The target is a DUF3221 domain-containing protein from Erysipelothrix. Its site comprises a helical stretch and neighbouring loops, against which a 94-residue minibinder lays its second and third helices.

Target sequence: MRFMKKNNRIVVLFLMFTLLIGCQATHQTRTLITDKSSINHPFIVTYVTGKFSEYGYSVNQDEQIKIYKDNEEKWTFIQTAPDNTESIITVMWDGQSEIAETIFVQVANKVVYKR

Starting binder: DKEVKKLEKEIDSLNTEPSDELKLMKKNLKMAVRFYKKSVKELKEMLKDDEGDEKERRKKAIKSLKKNAPKYIKKIIKLVKEKIKEAEAAAAAQ

All structures and binding effects are computational predictions, with no experimental measurement behind them. Each trial edits the best binder so far, called the reference, and is compared with it; edits carry forward only where stated.

Should Y36F and S39I be made in helix 2, predicted recognition of the target deteriorates sharply. Binder Tyr36 and Ser39 only graze target Thr46 and Gly50, respectively, and the variant cannot be placed reliably. Such light contacts do not explain the loss.

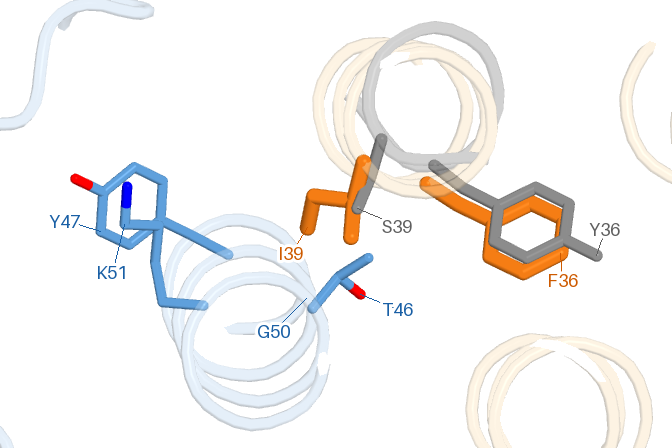
Y36F and S39I are overlaid on the reference pose, with old side chains gray, new ones orange, and target Thr46, Tyr47, Gly50 and Lys51 blue. Throughout, dashed lines are the polar contacts of just the one model drawn; some don't hold up in repeat predictions, and the text doesn't count them.

The computed verdict on E21D with A61L is greatly reduced binding. Binder Glu21 has no lasting target contact, whereas Ala61 in helix 3 rests against target Ser53 and Gly56. No dependable arrangement emerges, possibly because leucine lacks room, although neither edit is isolated.

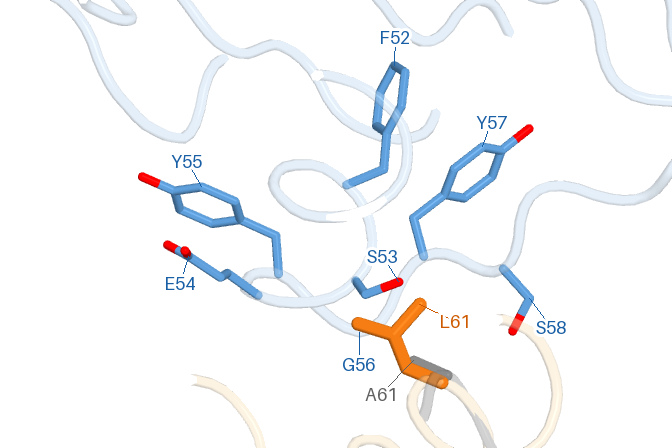
A61L is overlaid on the reference pose beside target Ser53 and Gly56.

Introduced together, M31R and K60H give a predicted affinity that is severely compromised. Binder Met31 lies against target Phe43, Ser97 and Glu98, while Lys60 brushes target Ser58. The variant's placement is uncertain; charged arginine may be a poor substitute for methionine's nonpolar packing.

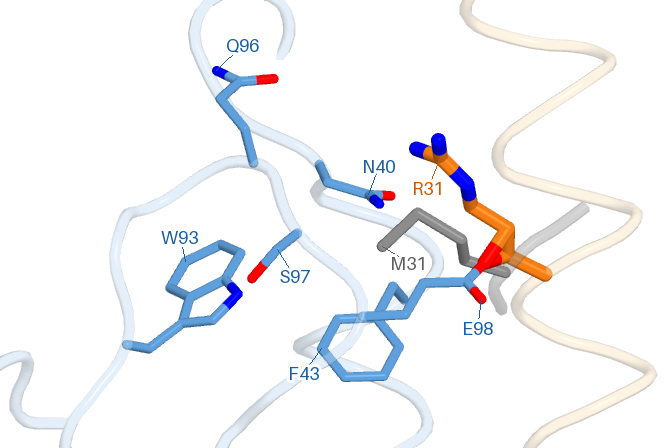
M31R is shown with target Phe43, Ser97 and Glu98.

For N68M with K71E, the prediction is that binding deteriorates markedly. Binder Asn68 hydrogen-bonds to the backbone of target Val59, and Lys71 to target Gln61. Methionine merely rests against that loop, from Val59 to Gln61, and glutamate makes no persistent contact, suggesting that packing does not replace the polar interactions.

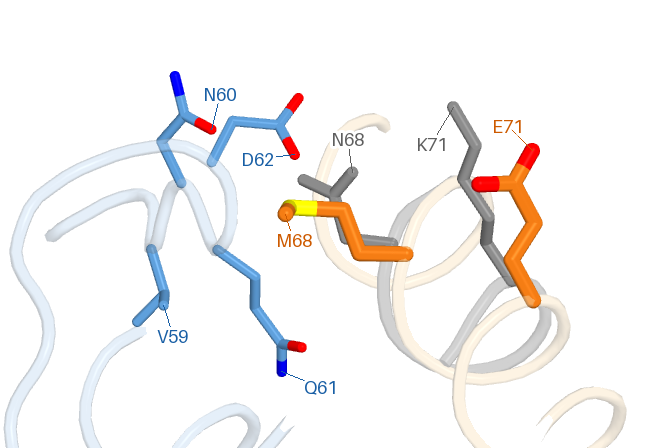
N68M and K71E are shown with target Val59 to Asp62.

Calculations indicate that R58Y with K60D strongly disfavors complex formation. Binder Arg58 hydrogen-bonds to the backbone of target Glu54, whereas Lys60 is peripheral. The variant finds no convincing orientation, perhaps because tyrosine cannot reproduce the bond made by long, flexible arginine.

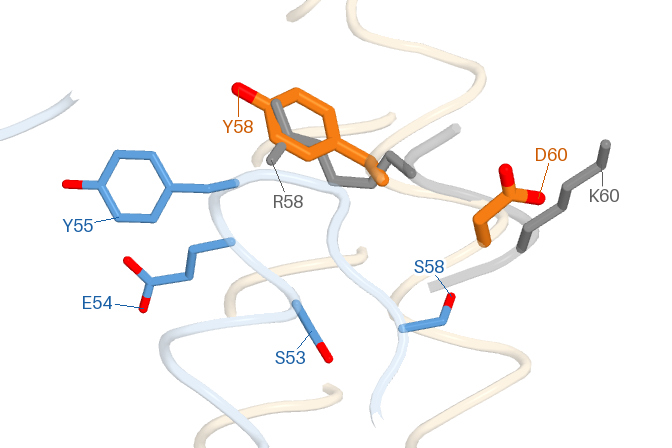
R58Y and K60D are overlaid on the reference pose near target Glu54 and Ser58.

With A61H and N68L installed, the design is expected to prove a far inferior binder. Its position on the target is unresolved. Histidine may crowd target Ser53 and Gly56, where alanine fits, and leucine's side chain cannot hydrogen-bond to target Val59; either could be responsible.

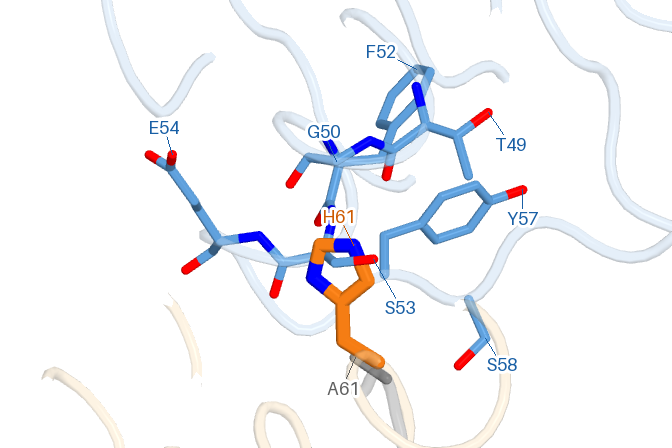
A61H is overlaid on the reference pose near target Ser53, Tyr57 and Ser58.

Should E42K be made, recognition of the target is predicted to improve. Binder Glu42 in helix 2 sits near the similarly charged target Glu54, whereas Lys42 lies against it and forms a salt bridge. Exchanging repulsion for attraction apparently outweighs the new proximity to positive target Lys51. This variant becomes the reference.

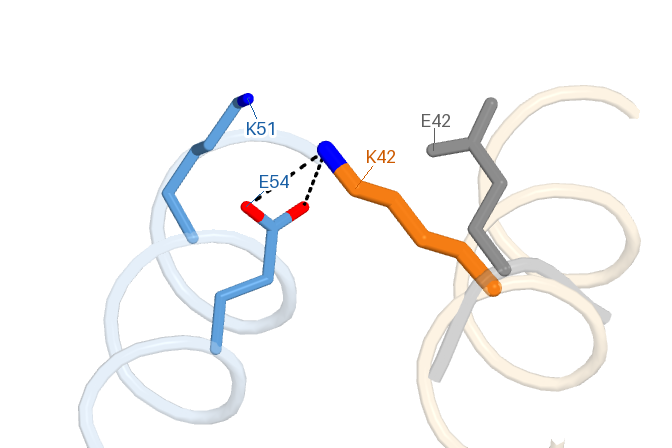
E42K is shown with target Lys51 and Glu54.

The modelled verdict on F35H with L65Y is improved binding. Binder His35 retains phenylalanine's contacts with target Phe43 and Tyr47 but gives up Thr46. Binder Tyr65 keeps leucine's packing against target Thr49 and Gly50 and adds a hydrogen bond to the Thr46 backbone. That bond may contribute, but neither edit can be credited alone. Both join E42K in the reference.

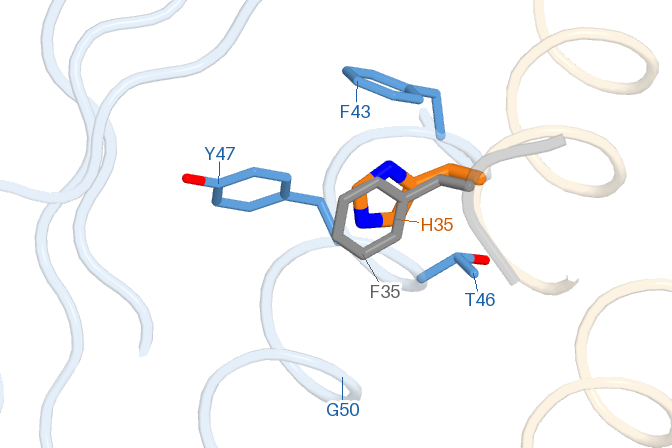
F35H is shown with target Phe43, Thr46 and Tyr47.

Introduced into the binder, A32E gives a computed affinity that is badly compromised. Binder Ala32 nestles against target Pro42 and Phe43, and the variant has no trustworthy placement. This close, nonpolar contact probably accommodates neither the size nor the charge of glutamate.

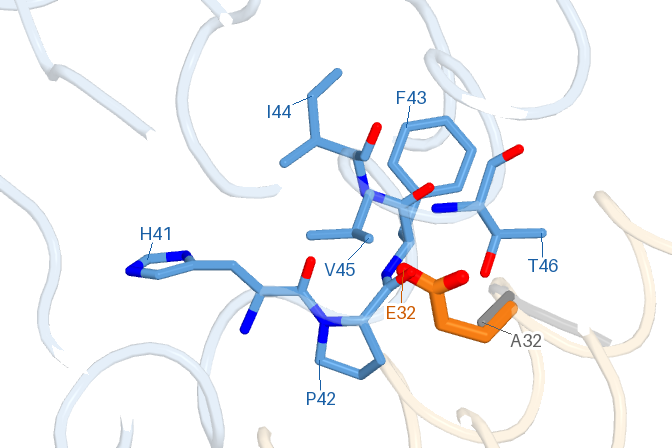
A32E is overlaid on the reference pose beside target Pro42 and Phe43.

For K2P with R57K, predicted binding holds roughly steady. Binder position 2, in helix 1, does not engage the target with either residue, and Lys57 preserves arginine's charge and glancing contact with target Gly56.

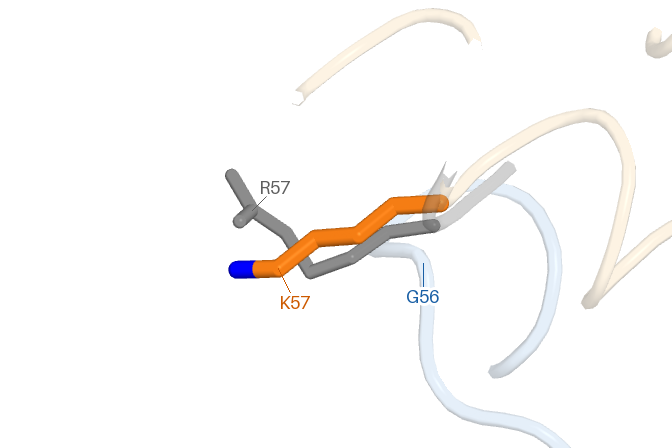
R57K is shown with target Gly56.

Calculations indicate that M46L is essentially neutral toward complex formation. Binder Met46 and its replacement both lean on target Glu54, so either nonpolar side chain seems adequate at this part of helix 2.

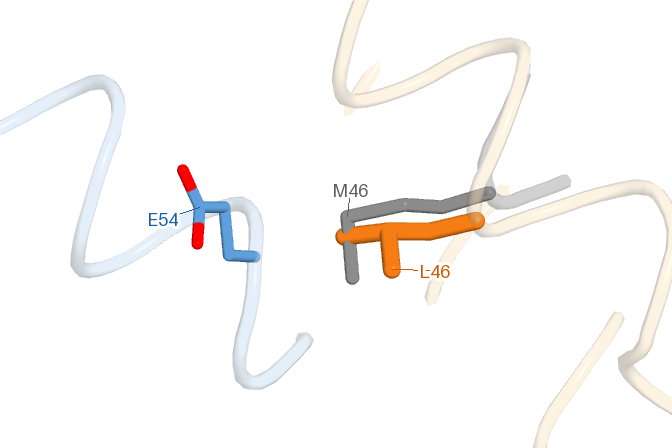
M46L is shown with target Glu54.

With I76M installed, the design is expected to prove a comparable binder. Binder Ile76 in helix 3 touches target Ile39 and Pro42, while methionine retains only Pro42. The remaining hydrophobic packing appears sufficient.

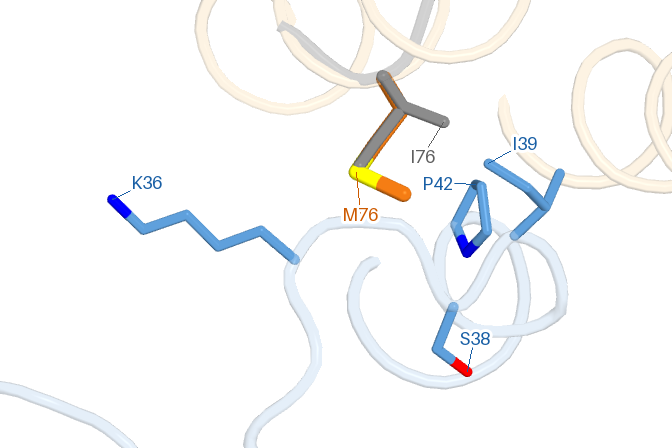
I76M is shown with target Ile39 and Pro42.

Should A69N be made, modelled recognition continues largely unaltered. Binder Ala69 scarcely reaches target Gln61, whereas asparagine hydrogen-bonds to target Thr46 and Thr49, and binder His35 regains contact with that Thr46. The cost of stripping water from these polar groups may offset the new bonds.

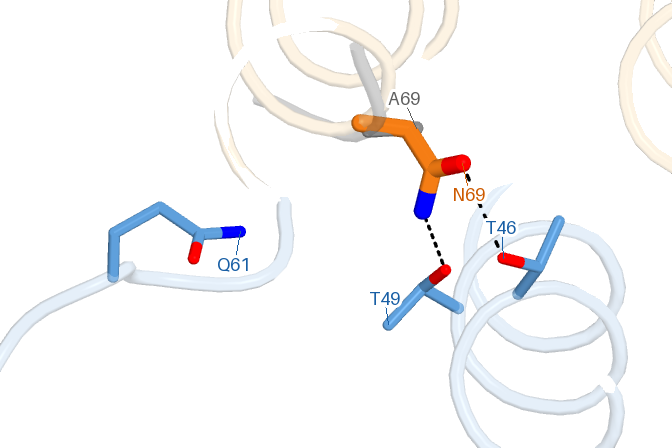
A69N is shown with target Thr46, Thr49 and Gln61.

The predicted verdict on N28Q with L47A is practically unchanged binding. Binder Asn28 hydrogen-bonds to the target backbone at Asn40 and Phe43; the longer glutamine bonds to the backbone of target Gln96 instead, perhaps in compensation, and stays against Pro42. Binder Met25 loses contact with target Ile39, while binder position 47 remains outside the interface.

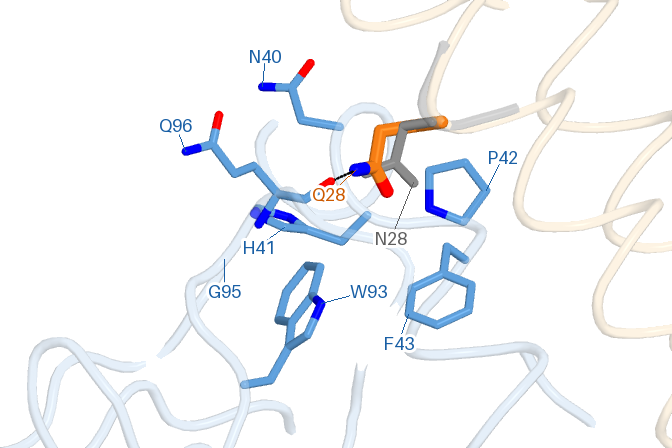
N28Q is shown with target Asn40, Pro42, Phe43 and Gln96.

Introduced together, E45K and R57K give a computed affinity that is broadly conserved. Binder position 45 has no stable target partner with either charge, which probably explains its tolerance, and binder position 57 still only skims target Gly56.

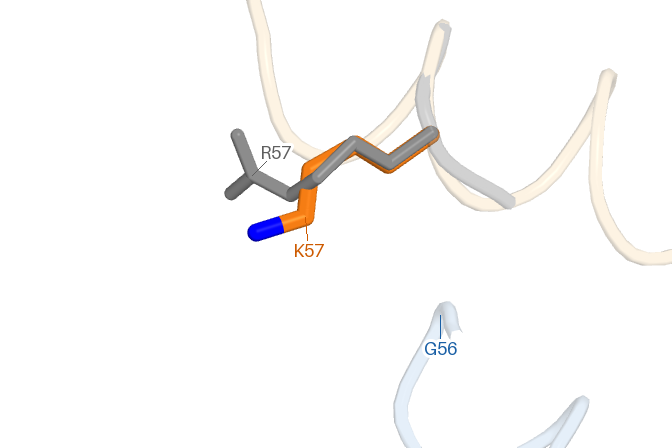
R57K is shown beside target Gly56.

For L29I with K71R, modelled binding holds about level. Binder Ile29 loosens leucine's contact with target Pro42, while Arg71 turns lysine's faint contact with target Asp62 into a salt bridge. These effects may cancel, or both may be small.

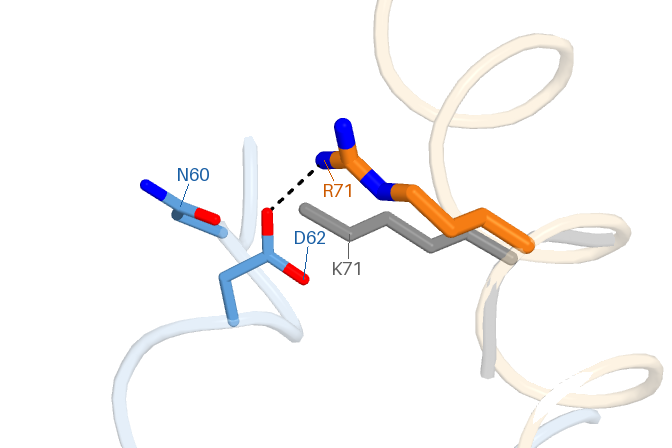
K71R is shown with target Asn60 and Asp62.

Calculations indicate that A32D with L43V heavily disfavors complex formation. Binder Ala32 meets target Pro42 and Phe43, and Leu43 meets target Ser53 and Glu54; the variant's contacts cannot be assigned reliably. The parallel with A32E implicates the carboxylate, though the shorter valine may also cost packing.

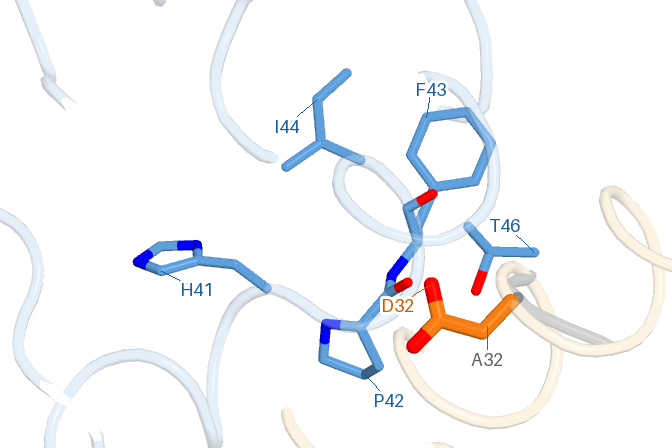
A32D is overlaid on the reference pose beside target Pro42 and Phe43.

With K60D and Y72F installed, the design is predicted to be a nearly equivalent binder. Binder Phe72 covers target Pro42 and Val45 as tyrosine does, so the hydroxyl seems dispensable. Binder Asp60, like lysine, only brushes target Ser58, and its tolerance here suggests that R58Y drives the earlier loss in their shared trial.

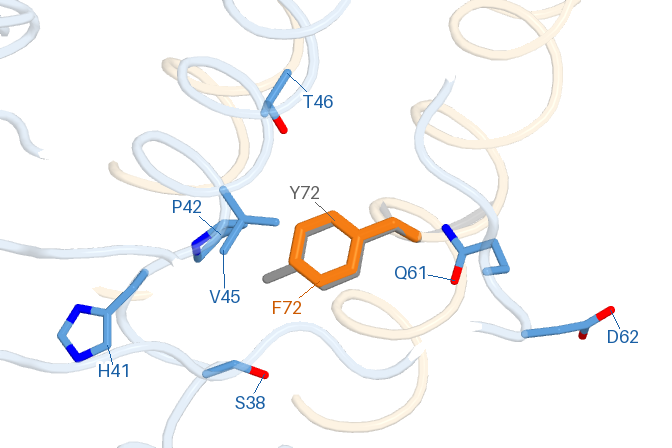
Y72F is shown with target Pro42 and Val45.

The design with the best predicted binding overall carries F35H, E42K and L65Y.

Final binder: DKEVKKLEKEIDSLNTEPSDELKLMKKNLKMAVRHYKKSVKKLKEMLKDDEGDEKERRKKAIKSYKKNAPKYIKKIIKLVKEKIKEAEAAAAAQ

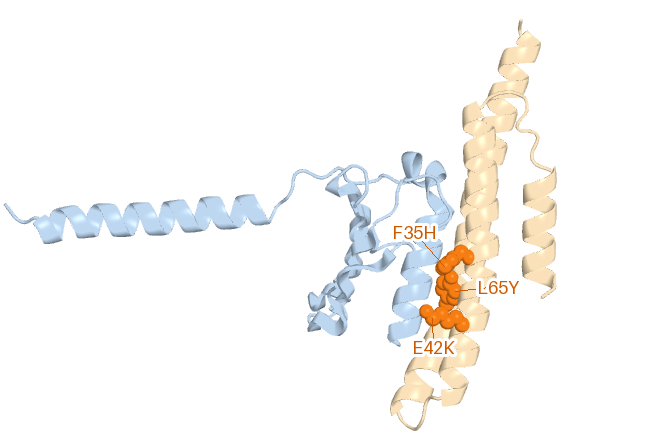
The final complex is shown with the target pale blue, the binder pale orange, and the side chains changed by F35H, E42K and L65Y as orange spheres.

For this target, the predictions favor a binder that covers target Ile39, Pro42, Phe43 and Val45 with largely nonpolar side chains, including methionine at binder position 31, an aromatic ring at 72, and isoleucine or methionine at 76. They favor a positive residue at binder position 42, opposite target Glu54, and the pairing of binder His35 with Tyr65 along the target helix. Binder Arg58 and Asn68, which hydrogen-bond to the target backbone, appear worth keeping, as do Tyr36 and Ser39, although this evidence, like that for Met31, comes from paired edits.

Additional hydrogen bonds or salt bridges do not necessarily raise predicted affinity. The predictions also favor keeping alanine where the chains approach closely, avoiding acidic side chains at binder position 32 and probably bulky ones at 61.